The target was a glutamine amidotransferase domain-containing protein from Bdelloidea, possibly a single domain of it: MLTKGSTSIMDNCMGYDFATEITFMPNATDSRLFGKNAPKSVLKYLQEEPVTANFHNYCMRPENFTADLTLSNFYKILSISEDLENKTFISTIESQKYPIFGVQWHPEKNGFEWRPNTTIPHSKNAVTVMQYMANFFTDQGKFISLLFFQ

The starting binder was a nanobody (VHH), numbered here sequentially along its chain: QVQLVESGGGSVQAGGSLRLSCAASGSIFNIRIMGWFRQAPGKEREGVAALLTYSGTTYYADSVKGRFTVSLDNAKNTVYLQMNSLKPEDTALYYCAASPYYTKRPFNEDYIKYWGQGTQVTVSA

A model of the two together, with the target as the first chain:
């Protein structure tokens, strides 16, 4: 569930065609996605290397998320990033109760989309992050919705 | 397919100034970071200064903060390093560097894709 039927919670952002790091929120390591089963190397790569590919012109700002009590009661923020104008946007969310996860970034592109003149990360570590995300969603995925903010 | 060509190196006495230039050409639209590294004889190459090409945000090594200024002329696709109050320990081969990645760790060489040939800076006591 990306929005509640209104685009007013999505802002314009400079998020098209770049790869960047994520910043984990406090307690992201208590989450299903980034908790005990996530390899420490994957968490390190996400934080320290530009391994999250972004292709979006709209994004959700943390203040808009927090102000929407329906979203903030249902989801918790796991990570944030900065767009090309250095403005913060939400990169990863997880439902508080259900196995529902949302990402603004495109983990699938790292190993599969080799287009010239894009900034999609194809390093070994970027592919490792992609593989973790794919394996996690497959292992959970009988009941998972994968959310992309466009 | 980005080419980086440095200029402006030379010899100067301590306390002097130099300005390095790096002209970028080729497929430069997707370059997110441009900056400068240096390598003194017998030492590992280290980051000096970098900027994010879209926002203009700058980064500096602690050893050069307040003395060096990195800047970009978008019309000329040229990044500059203004080096003031030079010290003998600033003596090194200075490299222009560019990255297509938007990283908060611009001095991590693993994410530098394009390098210039280097220009020598020598600071005498």
């Amino acid at each position: 569930m990306l929005t509640k039927g209104s685009t007013s919670i999505m802002d314009n952002c400079m998020g098209y065609d770049f790869a960047t790091e994520i910043t984990f929120m406090p307690n992201a390591t208590d989450s299903r996605l980034f908790g005990k089963n996530a390899p420490k190397s994957v968490l390190k790569y996400l934080q320290e290397e530009p391994v999250t590919a972004n292709f979006h012109n709209y994004c959700m700002r943390p203040e808009n998320f927090t102000a929407d009590l329906t979203l903030s009661n249902f989801y918790k923020i796991l990570s944030i990033s900065e767009d090309l104008e250095n403005k913060t946007f939400i990169s990863t969310i997880e439902s508080q109760k259900y196995p529902i996860f949302g990402v603004q970034w495109h983990p699938e592109k790292n190993g599969f989309e080799w287009r010239p003149n894009t900034t999609i990360p194809h390093s070994k570590n970027a592919v490792t992050v992609m593989q973790y995300m794919a394996n996690f969603f497959t292992d959970q995925g009988k009941f998972i919705s994968l959310l992309f903010f466009q | 397919q980005v080419q980086l060509v440095e200029s402006g190196g030379g010899s100067v006495q301590a306390g002097g100034s130099l300005r390095l230039s790096c002209a970028a050409s080729g497929s430069i639209f997707n370059i997110r970071i441009m900056g400068w590294f240096r390598q003194a004889p017998g030492k590992e190459r280290e980051g000096v200064a970098a900027l994010l090409t879209y926002s203009g945000t700058t980064y500096y090594a602690d050893s050069v903060k307040g003395r060096f200024t990195v800047s970009l002329d978008n019309a000329k696709n040229t990044v500059y390093l203004q080096m003031n109050s030079l010290k003998p320990e600033d003596t090194a081969l200075y490299y222009c560097a560019a990255s297509p990645y938007y990283t908060k760790r611009p001095f991590n060489e693993d994410y530098i894709k394009y390098w210039g040939q280097g220009t020598q800076v020598t600071v005498s006591a």

Every structure and effect described here was predicted by computer, and none was measured in a binding experiment.

The first mutant combined p.Tyr101Arg, p.Arg105Ser and p.Tyr111Thr in the binder's CDR3, and computed binding went down. Two aromatic rings were removed and a positive charge was relocated. Neither the starting nanobody nor the mutant could be placed reliably on the target, so no contact explained the decline. The starting design remained the parent sequence.

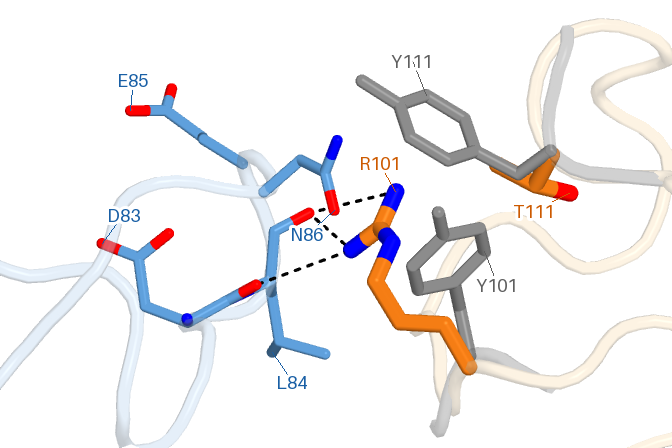
The swaps p.Tyr101Arg and p.Tyr111Thr near target Asp83, Leu84, Glu85 and Asn86, with the old binder laid onto the new pose, old side chains in gray, new ones in orange and target residues in blue. Dashes in these pictures mark polar contacts in a single prediction; the text follows the consensus of the predictions, so the two can differ.

The CDR3 swap p.Lys104Asn was predicted to impair binding. A short, neutral amide replaced a long, positively charged side chain, but the binder's position was again too uncertain to say what had been lost. Lys104 was retained.

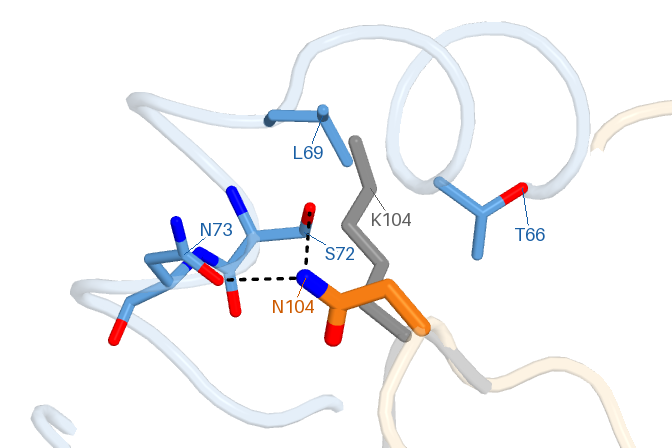
The swap p.Lys104Asn near target Thr66, Leu69, Ser72 and Asn73, with the old binder laid onto the new pose.

A mutant carrying p.Asn30Ser in CDR1 with p.Tyr101Phe and p.Lys104Trp in CDR3 was inferior by the score. It shortened a polar side chain, removed a hydroxyl and traded a charge for a bulky ring. No dependable binding mode emerged, and the three swaps were discarded without any one being singled out.

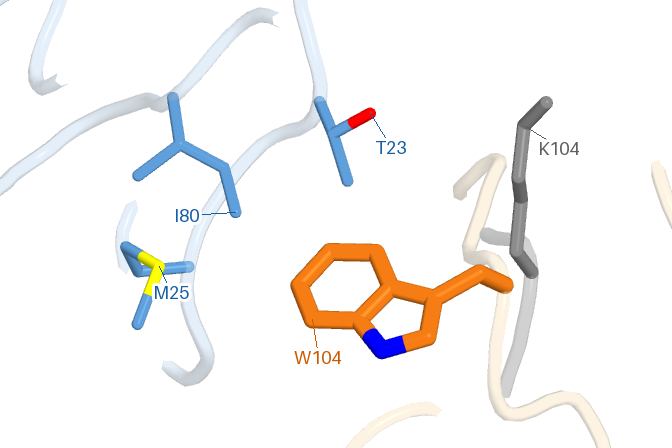
The swap p.Lys104Trp near target Thr23, Met25 and Ile80, with the old binder laid onto the new pose.

With p.Tyr102Phe, also in CDR3, computed binding stayed about level. The swap kept the ring and removed only its hydroxyl. Because the placement was still unresolved, this said little about the residue's role, and the parent sequence was unchanged.

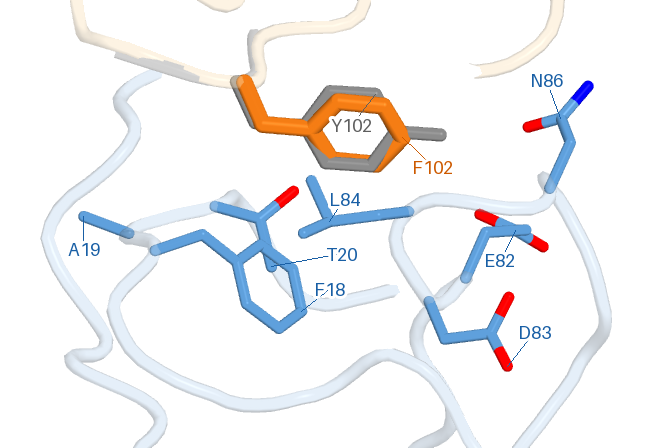
The swap p.Tyr102Phe with target Phe18, Ala19, Thr20, Glu82, Asp83, Leu84 and Asn86.

The CDR3 swap p.Pro100Val was predicted to improve binding. The model now settled on a credible complex, in which binder Val100 rested against Thr119 in a target loop. Proline restricts the backbone and has no amide hydrogen, so replacing it may have let CDR3 adopt a better-fitting shape, beyond the modest contact made by valine itself. This mutant became the parent sequence.

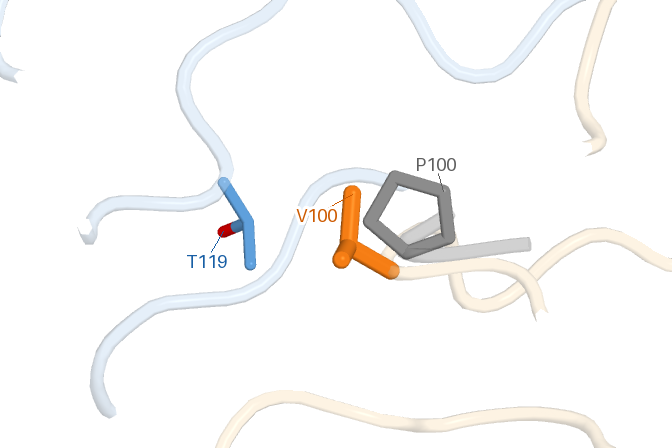
The swap p.Pro100Val with target Thr119.

Computed binding fell sharply with p.Lys104Thr. In the parent sequence, binder Lys104 formed a salt bridge with target Glu82, and its backbone was hydrogen-bonded to target Glu21. The mutant no longer docked convincingly. Threonine lacks both the reach and the charge that suit these acidic surroundings, and its branching may also have disturbed the loop. Asparagine had also fared poorly here, which suggested a preference for lysine, and the swap was dropped.

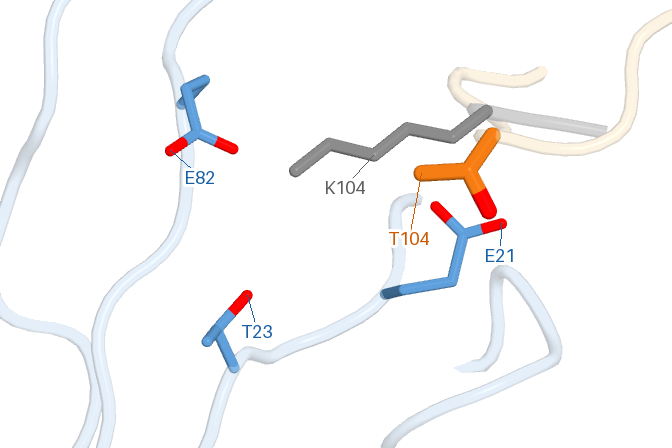
The swap p.Lys104Thr with target Glu21, Thr23 and Glu82, the mutant laid onto the earlier design's pose.

The mutant p.Tyr102Lys was far superior by the score. Binder Tyr102 had lain against target Phe18, Thr20, Glu82, Asp83 and Leu84, with hydrogen bonds to Asn86 and the backbone of Asp83. Its main chain had paired with that of target Ala19 and bonded to Thr20, both in a strand. Lysine gave up the Asp83 bond and the Thr20 packing but preserved the rest, while binder Thr57 gained a hydrogen bond to target Asn86.

The likely advantage was that lysine could lay its hydrocarbon stem along Phe18 and Leu84 while bringing a positive charge near Glu82 and Asp83. Neither tyrosine nor phenylalanine offered that charge, although no salt bridge from Lys102 appeared in this model. The swap was carried forward.

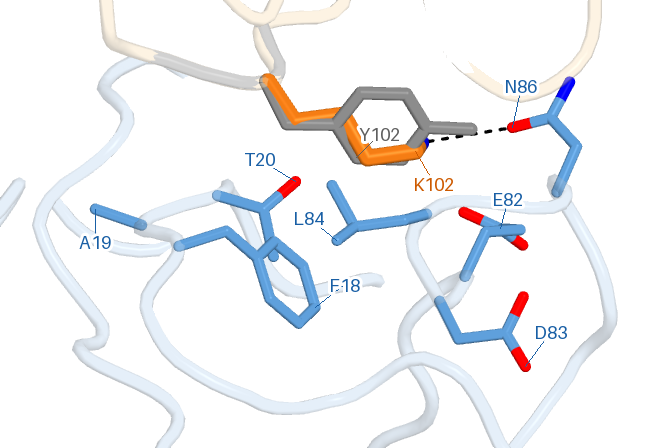
The swap p.Tyr102Lys with target Phe18, Ala19, Thr20, Glu82, Asp83, Leu84 and Asn86.

Together, p.Asn30His, p.Val100Gln and p.Arg105His left computed binding essentially unchanged. Binder Asn30 had bonded to the backbone of target Asn117 and leaned on Thr119, whereas histidine simply lay against Asn117. Gln100 met Thr119 more fully than valine, whose contact had become marginal. Arg105 had bonded to the backbone of target Gln47 and pressed on the helical Glu48, but histidine only grazed Glu21 and Glu48. The bridge from binder Lys104 to Glu82 also disappeared. Gains and losses may have cancelled, and the parent sequence was kept.

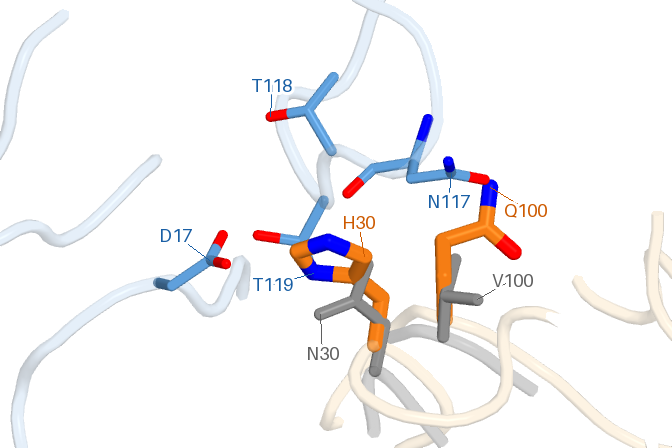
The swaps p.Asn30His and p.Val100Gln with target Asp17, Asn117, Thr118 and Thr119.

The CDR3 pair p.Thr103Val and p.Tyr111Asp was predicted to impair binding severely. Binder Thr103 had hydrogen-bonded to target Glu21 and touched Pro50, while Tyr111 had covered Glu49 and Pro50. After the swaps, no reliable complex remained. Valine matches threonine in shape but lacks the hydroxyl, and aspartate would put a negative charge beside Glu49 in place of a ring. Either could have caused the damage, and both were rejected.

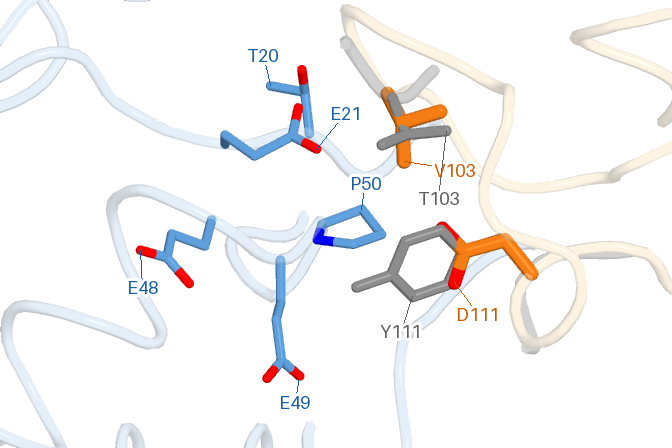
The swaps p.Tyr111Asp and p.Thr103Val with target Thr20, Glu21, Glu48, Glu49 and Pro50, the mutant laid onto the earlier design's pose.

A mutant with p.Asn30Ser and p.Arg32Lys in CDR1 and p.Leu52Tyr in CDR2 was about equal to the parent sequence by the score. Ser30 lost the bond to target Asn117 and only brushed Thr119. Lys32 preserved arginine's bond to the backbone of target Asp17 and its contact with Leu84, and added Phe18. Leu52 had skimmed target Asn86, but tyrosine found no lasting partner. Elsewhere, binder Ser55 bonded to Asn86, and Lys102 took over the Glu82 salt bridge from Lys104. The rearrangement brought no clear net benefit and was not adopted.

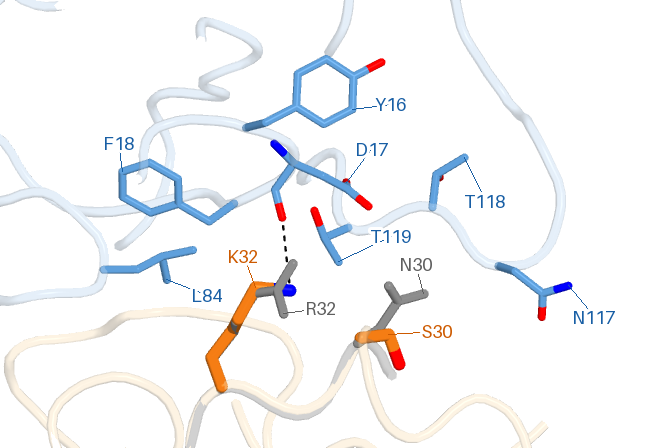
The swaps p.Arg32Lys and p.Asn30Ser with target Tyr16, Asp17, Phe18, Leu84, Asn117, Thr118 and Thr119.

Computed binding went up with the CDR2 swaps p.Leu52Gln and p.Tyr54Val. Glutamine turned leucine's faint contact with target Asn86 into a hydrogen bond, a natural pairing of two amides. The smaller Val54 gave up tyrosine's contact with target Met14 but stayed on Leu84. Binder Ser55 also bonded to Asn86, Arg32 reached target Phe18, and the Glu82 salt bridge passed from Lys104 to Lys102.

Similar shifts had occurred in the preceding mutant without benefit, so the Gln52 bond was a plausible contributor, though its effect could not be separated from that of Val54. Both swaps entered the parent sequence.

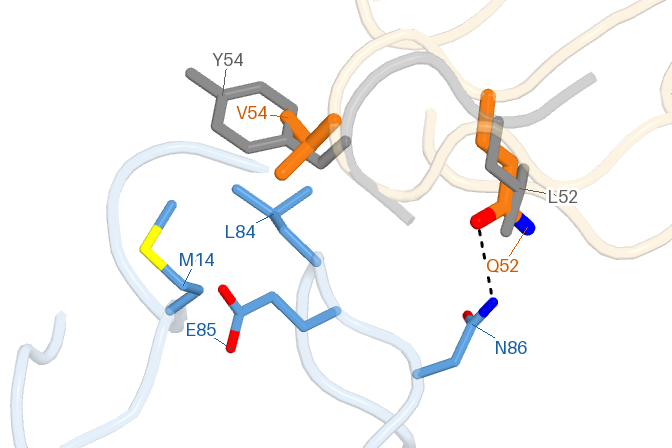
The swaps p.Tyr54Val and p.Leu52Gln with target Met14, Leu84, Glu85 and Asn86.

The single swap p.Tyr101His proved inferior by the score. The binder's tyrosine had spanned target Ala19, Pro50 and Pro121, a nonpolar patch well suited to an aromatic face. Histidine kept both prolines and added a hydrogen bond to the backbone of target Thr119, but lost Ala19. The new bond apparently did not compensate for a smaller, more polar ring, and Tyr101 stayed.

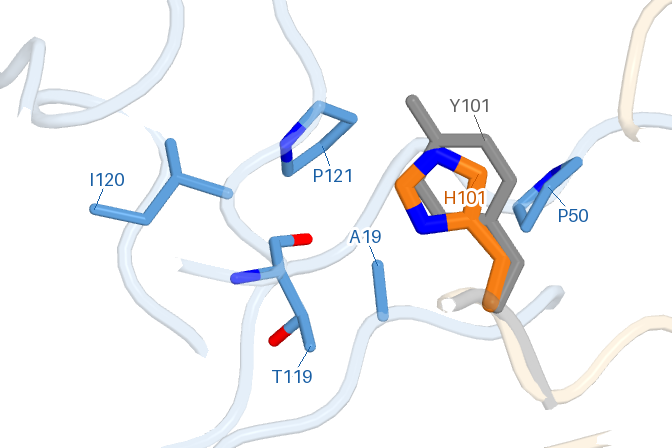
The swap p.Tyr101His with target Ala19, Pro50, Thr119, Ile120 and Pro121.

At the same position, p.Tyr101Val was predicted to impair binding. Valine reached only target Pro50, leaving Ala19 and Pro121, and binder Arg32 lost its contact with target Phe18. Taken with the histidine result, this suggested that the patch called for a broad side chain and that hydrophobicity alone was insufficient. The swap was set aside.

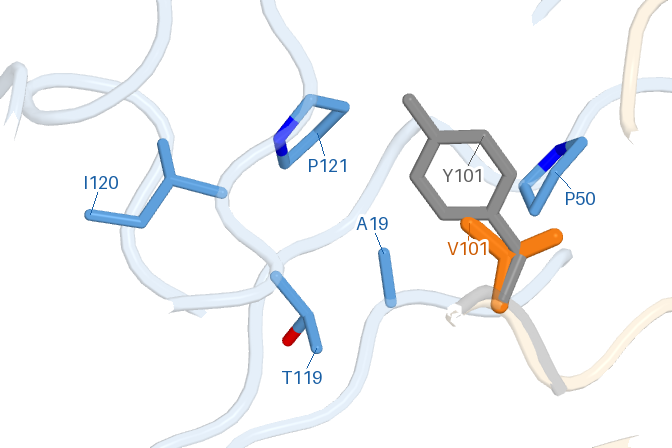
The swap p.Tyr101Val with target Ala19, Pro50, Thr119, Ile120 and Pro121.

With p.Lys102Ser, computed binding went down steeply. Serine kept the main-chain bonds to target Ala19 and Thr20 and still touched Phe18, but the links to Glu82, Asp83, Leu84 and Asn86 were gone. Binder Gln52 and Ser55 also released Asn86, and Arg32 left Phe18. Lys104 recovered its bridge to Glu82 and Ser55 made a backbone bond with target Leu84, without rescuing the mutant. The long, charged side chain thus appeared to support the neighbouring CDRs as well as its own contacts, and Lys102 was kept.

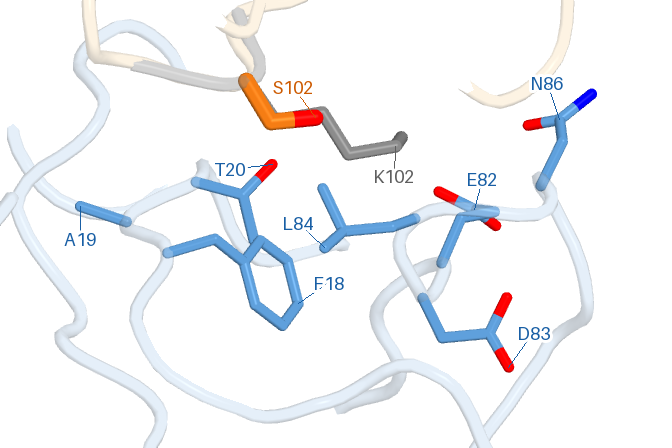
The swap p.Lys102Ser with target Phe18, Ala19, Thr20, Glu82, Asp83, Leu84 and Asn86.

The CDR1 swap p.Asn30Arg was predicted to have little effect on binding. Arginine stayed on target Thr119 and exchanged the bond to the backbone of Asn117 for packing and a salt bridge with Asp17, while binder Arg32 slipped off target Phe18. The new charge pair seemed only to offset what was given up, so the parent sequence kept Asn30.

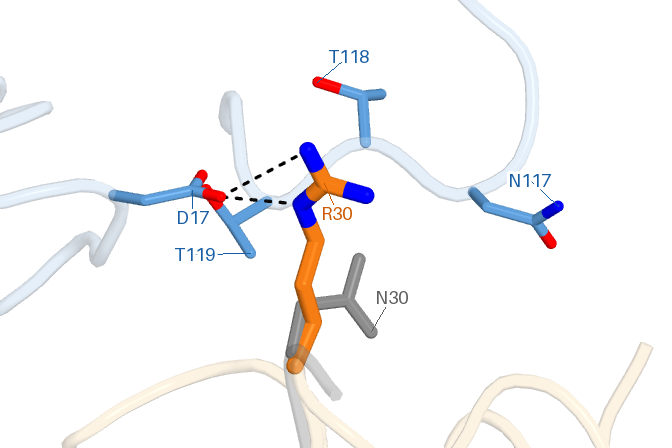
The swap p.Asn30Arg with target Asp17, Asn117, Thr118 and Thr119.

A mutant joining p.Phe29Ser in CDR1, p.Ser55Ala in CDR2 and p.Arg105Lys in CDR3 was superior by the score. Binder position 29 had no persistent target contact before or after. Ala55 remained against target Glu85 but lost serine's bond to Asn86. Lys105 kept the bond that arginine was by then making to the backbone of target Glu48, though not the packing. The only gain lay elsewhere, in a hydrogen bond from binder Lys113 to the backbone of target Thr118. These contacts did not clearly explain the improvement, and the three swaps were carried forward as a group.

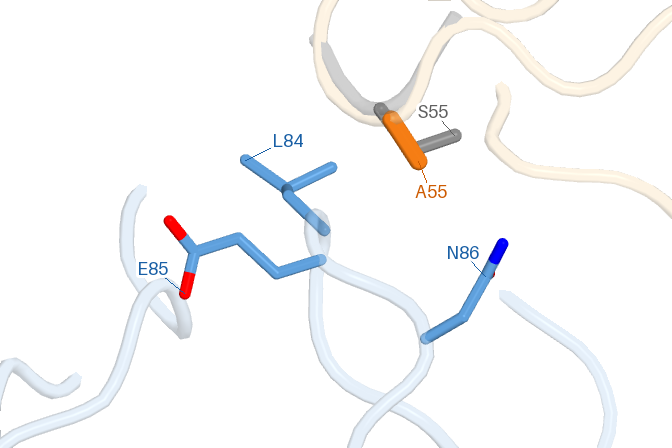
The swap p.Ser55Ala with target Leu84, Glu85 and Asn86.

That mutant was the best design overall, with a confidently modelled interface and computed binding far above that of the start. It carried p.Phe29Ser, p.Leu52Gln, p.Tyr54Val, p.Ser55Ala, p.Pro100Val, p.Tyr102Lys and p.Arg105Lys.

Its sequence was: QVQLVESGGGSVQAGGSLRLSCAASGSISNIRIMGWFRQAPGKEREGVAALQTVAGTTYYADSVKGRFTVSLDNAKNTVYLQMNSLKPEDTALYYCAASVYKTKKPFNEDYIKYWGQGTQVTVSA

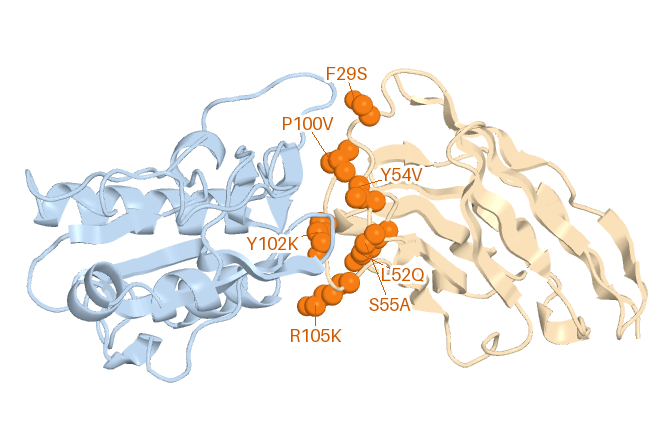
The whole final complex, with the target in pale blue, the binder in pale orange and side chains that differ from the start as orange spheres.

Against this target, the predictions favored a CDR3 whose backbone bonded to target Ala19, Thr20 and Glu21, with valine preferred to proline at binder position 100. Position 101 called for a broad aromatic ring over target Ala19, Pro50 and Pro121. Position 102 called for a long, positive side chain that could pass Phe18 and Leu84 and reach Glu82 and Asn86. Lysine was also preferred at 104, beside target Glu21, even though its salt bridge proved dispensable. The hydroxyl of Thr103 and the ring of Tyr111 appeared worth keeping, on the evidence of their joint replacement.

Around this core, the favored design offered target Asn86 polar partners at binder positions 52 and 57, and set small nonpolar residues at 54 and 55 against Leu84 and Glu85. Binder Arg32 held the backbone of target Tyr16 and Asp17, while Gln1, Ser27, Asn30, Lys113 and Tyr114 bonded to the target loop at Asn117 and Thr118. Positions 30 and 105 appeared comparatively tolerant. The predictions argued against shrinking the ring at 101, against short neutral residues at 102 or 104 and, less certainly, against placing an acidic residue beside target Glu49.